# Designing a nanobody against a Hymenobacter DUF6984 protein

The target is a DUF6984 family protein from Hymenobacter, possibly a single domain of it.

Target sequence: MSRPLTAKEHFLVTLLLTGTAYADQLLPCLSEQRVTEMGDGSMGSVQFYPPSVNAERRFGDAVAEVWLKDEDGMSVLVTLLVDQHGQLHELDVWKVDFSPTVNLQIPSCN

Starting nanobody: QVQLQESGGGLVQAGGSLRLSCAASGSISGRYLMGWYRQAPGKQREFVAISSLYGTEYAGSVKGRFTISRDNAKNTVYLQMNSLEPEDTAVYYCNVAEGGRSYWGQGTQVTVSA

Folding the sequences together gives this model.
């Protein structure tokens, strides 16, 4: 059930962490992270696995958010969340019309 | 379970203002997105505004005229609508969203006469 981050997910988490207080702690470990897909209607939200070391994982803080566009032109809000221990918790993907994400458009240099 | 109740709709002349309110009851986490959608007759429901954790976002057609705000102590979201145009006529729906789940109000009618 769990899997590594996709390239898009890795890029998004990197984008959202960069410049935040969490960057130094969390960026070096991204390639080792595993996620499970959430039941969000195929919008693309994932929960980071494994759970917090010693406790039930709870929402701790929202690190950052970014507005993107899906291929169908709909706006998508992507939010990176950490748990109460400051560890990666969720990458939340919310599309304004609640339809499945077709192909989330990721900004790039090229 | 979350229940939503909108209020503040009505009839107004073009150029006028209305303020919509939506009170949410039930168990709400601190990371809920709260927003407004609208549906005109014969059209699909469209996004109007949302209050996220870090800010707000608006549909292009309402940016600069509408302002969303929220009172987290009362779990209430507001939509201040200024410079209303006949094209803003619609049923306005409150929305609360978290983790792919969505809760909708019953809607409140806004009618803008020329």
């Amino acid at each position: 059930m769990s899997r590594p981050l996709t390239a898009k997910e890795h890029f998004l988490v990197t984008l959202l962490l960069t410049g935040t207080a969490y960057a130094d702690q969390l960026l070096p470990c991204l390639s080792e992270q595993r996620v499970t897909e959430m039941g969000d209607g195929s919008m693309g939200s994932v929960q980071f696995y494994p759970p917090s070391v010693n406790a039930e994982r709870r929402f701790g803080d929202a690190v950052a958010e970014v507005w993107l566009k899906d291929e169908d032109g709909m706006s998508v809000l992507v939010t990176l969340l950490v748990d109460q221990h400051g560890q990666l918790h969720e990458l939340d993907v919310w599309k304004v019309d609640f339809s499945p994400t077709v192909n989330l458009q990721i900004p790039s240099c090229n | 379970q979350v229940q939503l109740q909108e209020s503040g709709g009505g009839l107004v002349q073009a150029g006028g203002s209305l303020r919509l309110s939506c009170a949410a009851s039930g168990s709400i986490s601190g990371r809920y997105l709260m927003g407004w959608y609208r549906q005109a007759p014969g059209k699909q429901r469209e996004f109007v505004a949302i209050s996220s954790l870090y800010g707000t976002e608006y549909a292009g057609s309402v940016k600069g005229r509408f302002t969303i705000s929220r009172d987290n102590a009362k779990n209430t979201v507001y939509l201040q609508m200024n410079s209303l145009e006949p094209e803003d006529t619609a049923v306005y729906y409150c929305n609360v969203a978290e983790g792919g789940r969505s809760y909708w109000g019953q809607g409140t009618q806004v009618t803008v006469s020329a």

The site is a stretch of β-sheet and its neighbouring loops, where aromatic residues such as the target's Trp67, Trp94 and Phe98 lie among polar ones such as Glu65 and Asp92. Residues are numbered sequentially along each chain, without an antibody numbering scheme.

Every structure and binding effect described here is a computational prediction, not a measurement. Each trial makes one mutation in the working design, the best nanobody so far, and is compared with it.

## The three binding loops

What does R31K do in CDR1? It scores about level with the starting design, which stays. Lysine rests against the target's Phe59 as arginine does, so either long, positive side chain appears to serve.

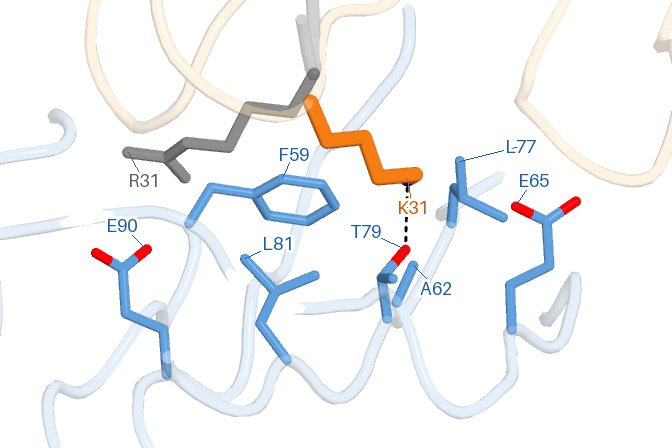
R31K near the target's Phe59, Thr79 and Glu90, with the old side chain gray, the new one orange and target residues blue. The close-ups each come from a single predicted structure, whose polar contacts are dashed; the description keeps to bonds found in a majority of the models.

How does E57L fare in CDR2? The score hardly moves, and the mutation is set aside. Glutamate and leucine both lie against the target's Trp67, and at this stage a more hydrophobic side chain brings no evident gain.

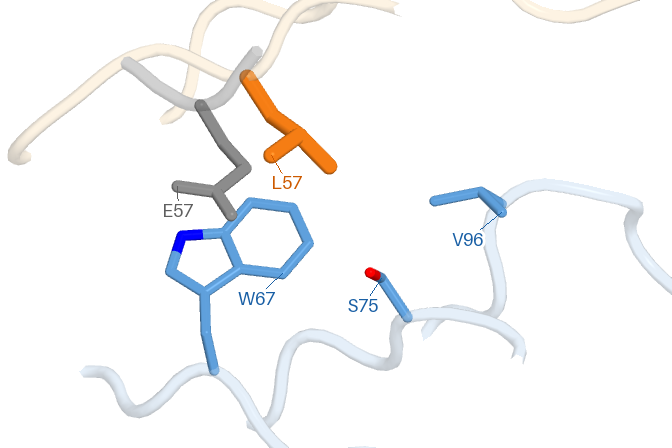
E57L with the target's Trp67, Ser75 and Val96.

What happens with G100R in CDR3? It scores far above the starting design and becomes the working design. Glycine only grazes the target's Asp40, whereas arginine is long enough to pack against it. Over in CDR2, the backbone of the binder's Gly55 also gains a hydrogen bond to the target's Glu65, so the benefit may include a better seating of the whole nanobody.

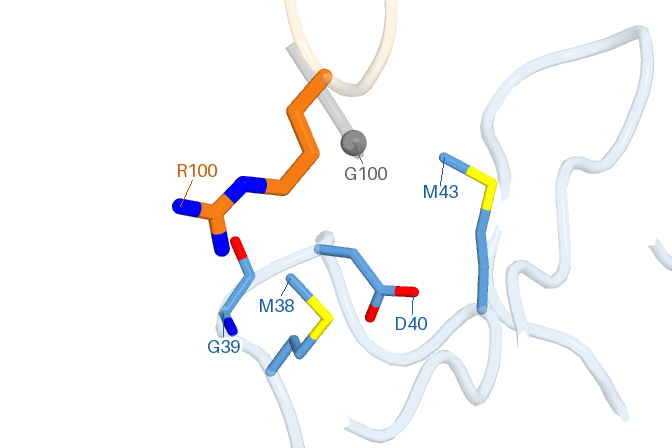
G100R with the target's Met38, Gly39, Asp40 and Met43.

What is the effect of R31Y? This variant scores below the working design and is dropped. Tyrosine keeps the contact with the target's Phe59, adds Ala62, Thr79 and Leu81, and hydrogen-bonds to Thr79. Elsewhere, however, the binder's Gly55 loses its bond to Glu65, Ala97 leaves Trp94, and Arg100 leaves Asp40. The rigid ring seems to win local contacts at the expense of the overall fit.

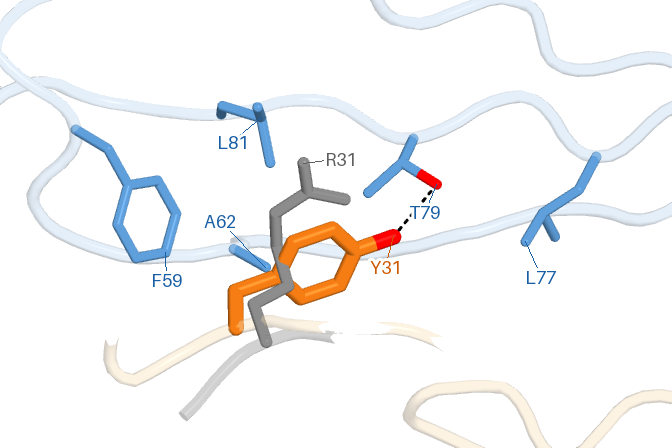
R31Y with the target's Phe59, Ala62, Thr79 and Leu81.

## CDR2 along the target's Glu65 and Trp67

Where does E57A rank? It falls far below the working design. With G100R in place, the binder's Glu57 does more than before: besides touching the target's Trp67 and Ser75, it forms a salt bridge with Lys69 and a hydrogen bond to Ser75. Alanine keeps only the Trp67 contact, and the Gly55 bond to Glu65 also disappears. Since leucine was tolerated earlier, the cost may reflect lost side-chain reach as well as lost charge.

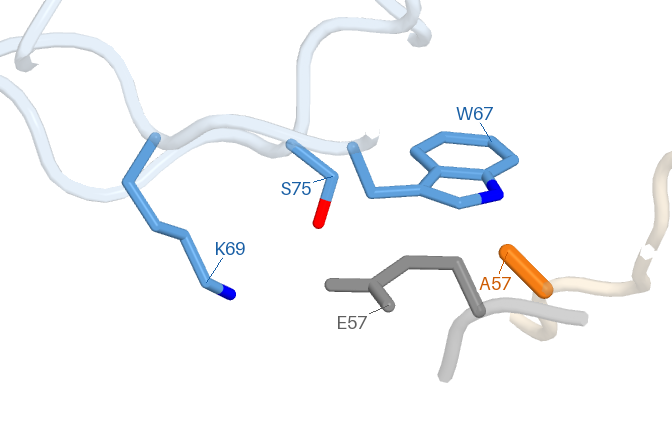
E57A with the target's Trp67, Lys69 and Ser75.

What follows from S52H? The score lands far below that of the working design. The binder's Ser52 sits against the target's Trp67 and hydrogen-bonds to both it and Glu65. With histidine, the complex cannot be modelled reliably. A plausible reading is that the space fits a hydroxyl but not a ring.

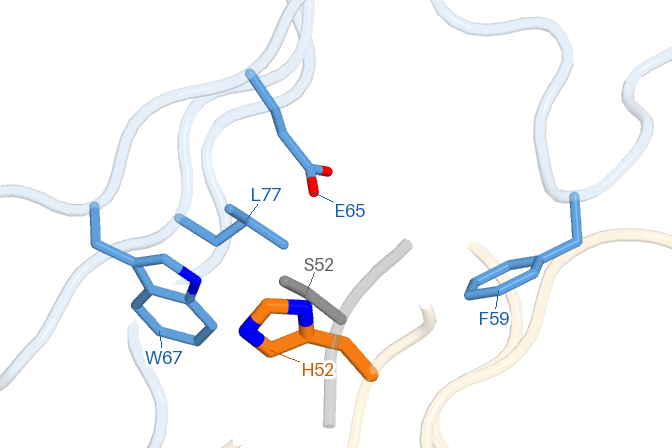
S52H with the target's Phe59, Glu65, Trp67 and Leu77.

And G55F, further along the loop? It too scores far below the working design. Phenylalanine lies against the target's Glu65 and Trp67, but glycine's backbone bond to Glu65 is gone. The binder's Tyr54 also loses its bond to the Ala62 backbone, and framework Tyr37 no longer packs against Val96. The bulky ring probably disturbs the close approach of CDR2.

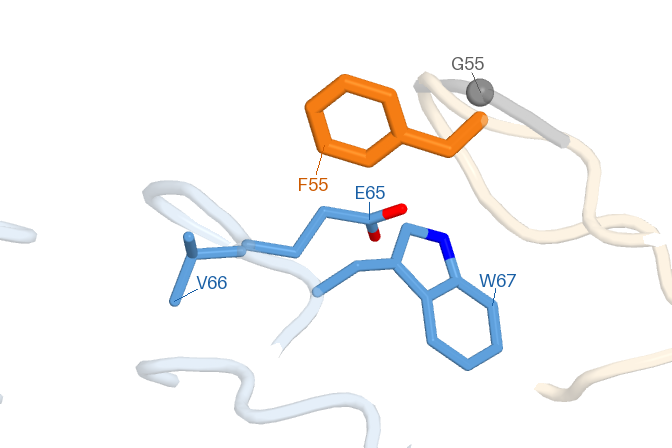
G55F with the target's Glu65, Val66 and Trp67.

## CDR3 and CDR1 around the target's Asp40, Trp94 and Phe98

How does R100M compare? It roughly ties with the working design, so arginine stays. Methionine reaches the target's Asp40 just as arginine does. Because it is uncharged, the earlier gain over glycine probably owes more to having a long side chain than to electrostatic attraction.

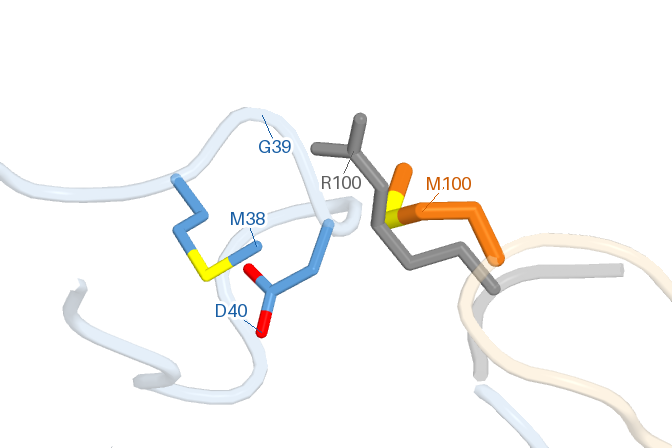
R100M with the target's Met38, Gly39 and Asp40.

What comes of S102N in CDR3? It scores neither clearly above nor below the working design and is not kept. Asparagine makes fuller contact with the target's Phe98, which serine only brushes, but that extra touch appears to count for little.

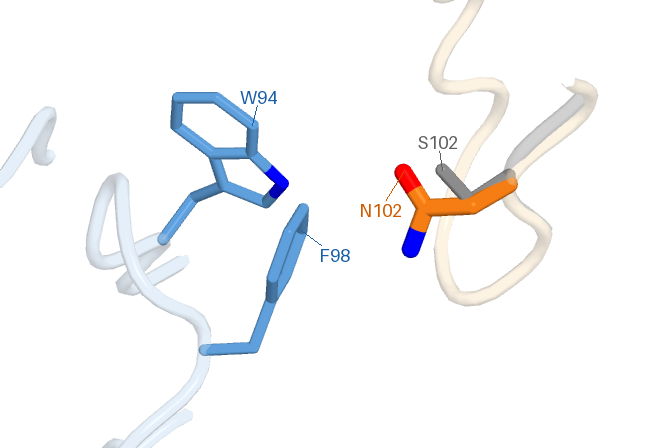
S102N with the target's Trp94 and Phe98.

What does L33S do in CDR1? It drops far below the working design. Leucine nestles against the target's Leu77 and Trp94, while the serine variant has no dependable predicted placement. A small polar side chain presumably leaves this hydrophobic patch poorly covered.

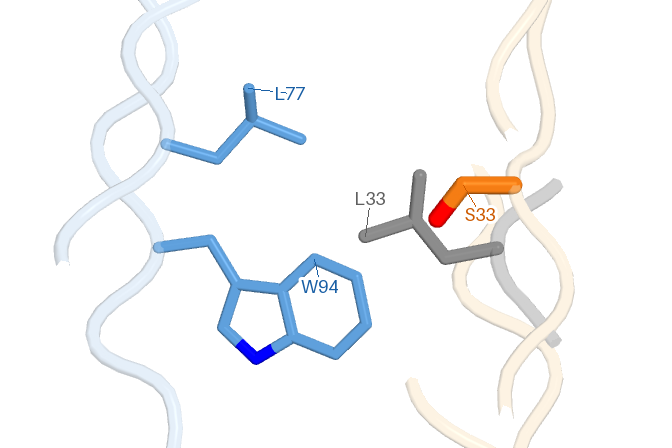
L33S with the target's Leu77 and Trp94.

What about L33W at the same position? Its score matches the working design's, and leucine is retained. Tryptophan still touches the target's Leu77, although both it and the binder's Ala97 are now out of contact with Trp94. Taken with the serine result, this suggests that hydrophobic bulk matters more here than exact shape.

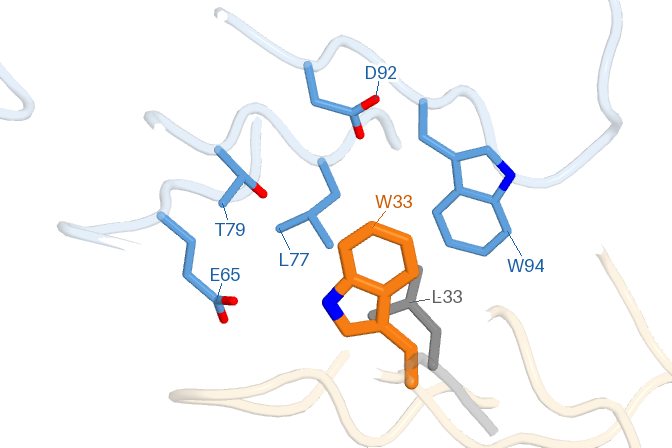
L33W with the target's Leu77, Thr79, Asp92 and Trp94.

## The CDR2 turn and the base of CDR3

How does L53F perform? It scores below the working design. Leucine only skims the target's Ala62 and Glu65, whereas phenylalanine packs against Ala62 and Thr79 and has a backbone hydrogen bond to Glu65. These contacts look favorable and do not explain the decline.

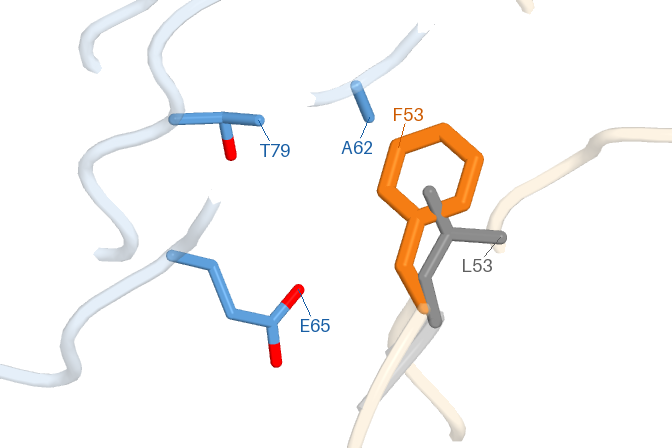
L53F with the target's Ala62, Glu65 and Thr79.

What is the result of G55S? It comes out about even, and glycine stays. In place of glycine's backbone bond to the target's Glu65, serine hydrogen-bonds to both Glu65 and Trp67. The neighbouring Tyr54 gives up its bonds to Ala62 and Glu65 and its contact with Ala64, so gains and losses may cancel.

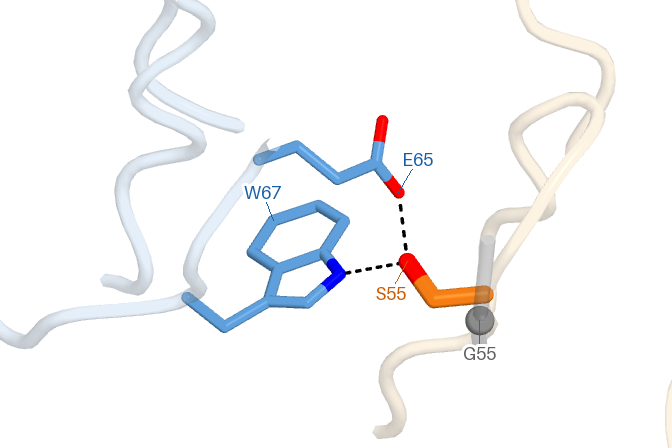
G55S with the target's Glu65 and Trp67.

How about G55K? It scores far below the working design. Lysine lies against the target's Glu65 and Trp67 without forming a salt bridge or replacing glycine's hydrogen bond. The binder's Tyr54 loses its Ala64 contact and backbone bond to Glu65, as it does with serine, but this time no new bond compensates. Opposite charges nearby do not guarantee a useful pairing.

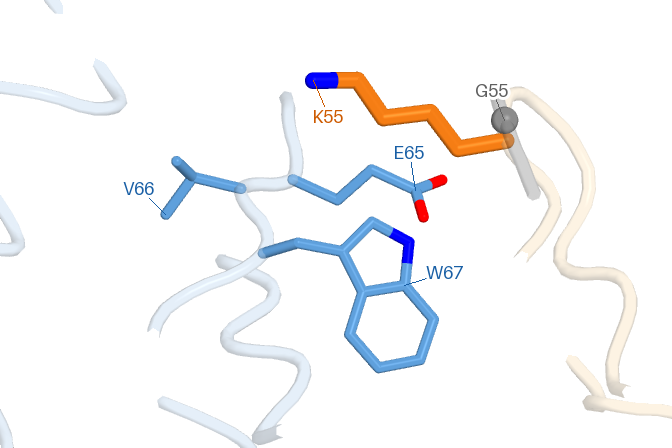
G55K with the target's Glu65, Val66 and Trp67.

What does N95G do at the base of CDR3? The variant ends up far below the working design. Asparagine has only marginal contact with the target's Phe98, yet with glycine no convincing complex is predicted. So slight a contact cannot account for this; glycine's flexibility may instead loosen the support for CDR3.

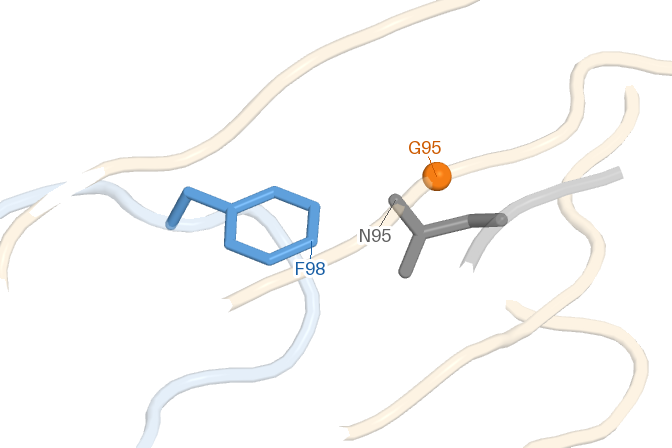
N95G with the target's Phe98.

Where does G55T fall? It scores on a par with the working design, which is unchanged. Like serine, threonine hydrogen-bonds to the target's Glu65 and Trp67, while the binder's Tyr54 sheds the same contacts. The variants at this position suggest that it accepts glycine or a small hydroxyl side chain, but not a large residue that leaves Glu65 without its bond.

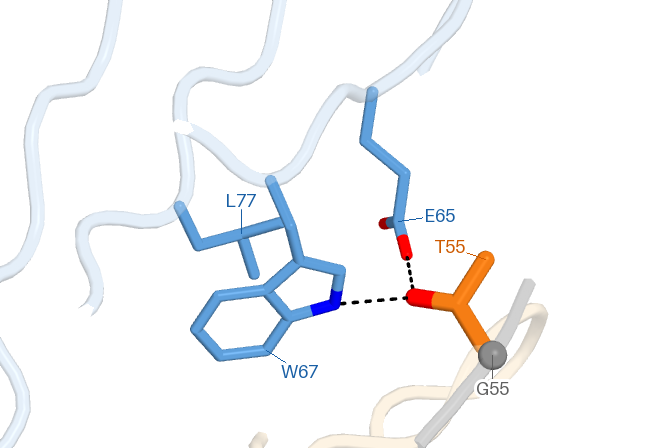
G55T with the target's Glu65, Trp67 and Leu77.

## CDR3 beside the target's Trp94 and Phe98

What happens with A97L? It scores above the working design and takes its place. Both residues touch the target's Trp94, but leucine offers the ring more hydrophobic surface. The binder's Arg100 gains a hydrogen bond to Ser45 and a salt bridge with Asp92, and Ser102 settles against Phe98, although Leu33 loses Leu77. The gain may come from repositioning CDR3 as well as from leucine's own packing.

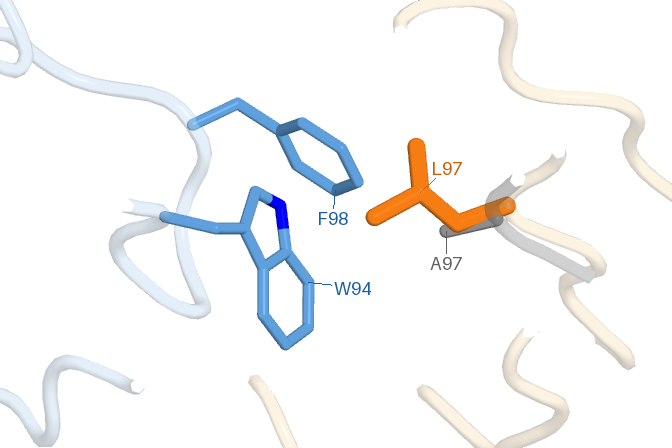
A97L with the target's Trp94 and Phe98.

What does S102E change? The score is essentially the same, so serine remains. Glutamate keeps the contact with the target's Phe98, and the binder's Leu97 now touches that ring too. As with asparagine, a different polar side chain here seems to matter little.

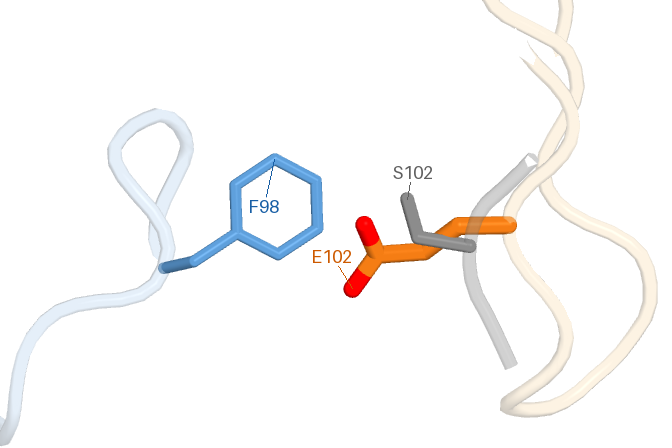
S102E with the target's Phe98.

## The resulting nanobody

The best design overall carries G100R+A97L. It scores far above the starting design, and its interface is predicted with moderate confidence.

Final sequence: QVQLQESGGGLVQAGGSLRLSCAASGSISGRYLMGWYRQAPGKQREFVAISSLYGTEYAGSVKGRFTISRDNAKNTVYLQMNSLEPEDTAVYYCNVLEGRRSYWGQGTQVTVSA

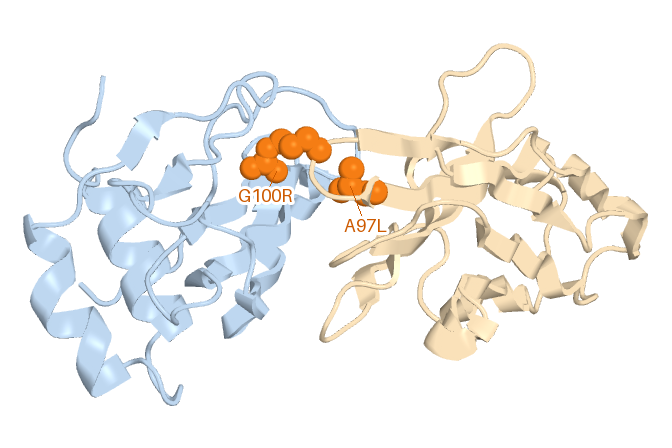
The whole final complex, with the target pale blue, the binder pale orange and the side chains that differ from the start as orange spheres.

## What this target wants from a binder

The predictions favor hydrophobic cover for the target's Trp94, supplied by leucine at binder position 97 and a sizeable nonpolar residue at 33. Framework Tyr37, Phe47 and Trp104, along with CDR2's Ile50, extend that cover over Val96, Phe98 and Trp67, though none was varied.

Along the target's Glu65 and Trp67, they favor a compact, hydrogen-bonding CDR2: serine at 52, and glycine, serine or threonine at 55. Glutamate at 57 has the reach and charge to meet the target's Lys69 and Ser75.

Long, flexible side chains are favored at binder positions 100 and 31. In the final model, Arg100 pairs with the target's Glu90 and Asp92, and Arg31 touches Phe59 while bonding to Thr79 and Asp92. Position 102 tolerates several polar residues.

The predictions argue against the aromatic rings tried at 31, 52, 53 and 55, against lysine at 55, and against shrinking Leu33, Glu57 or Asn95. Added contacts at one position are worth little unless the rest of the modelled interface stays in place.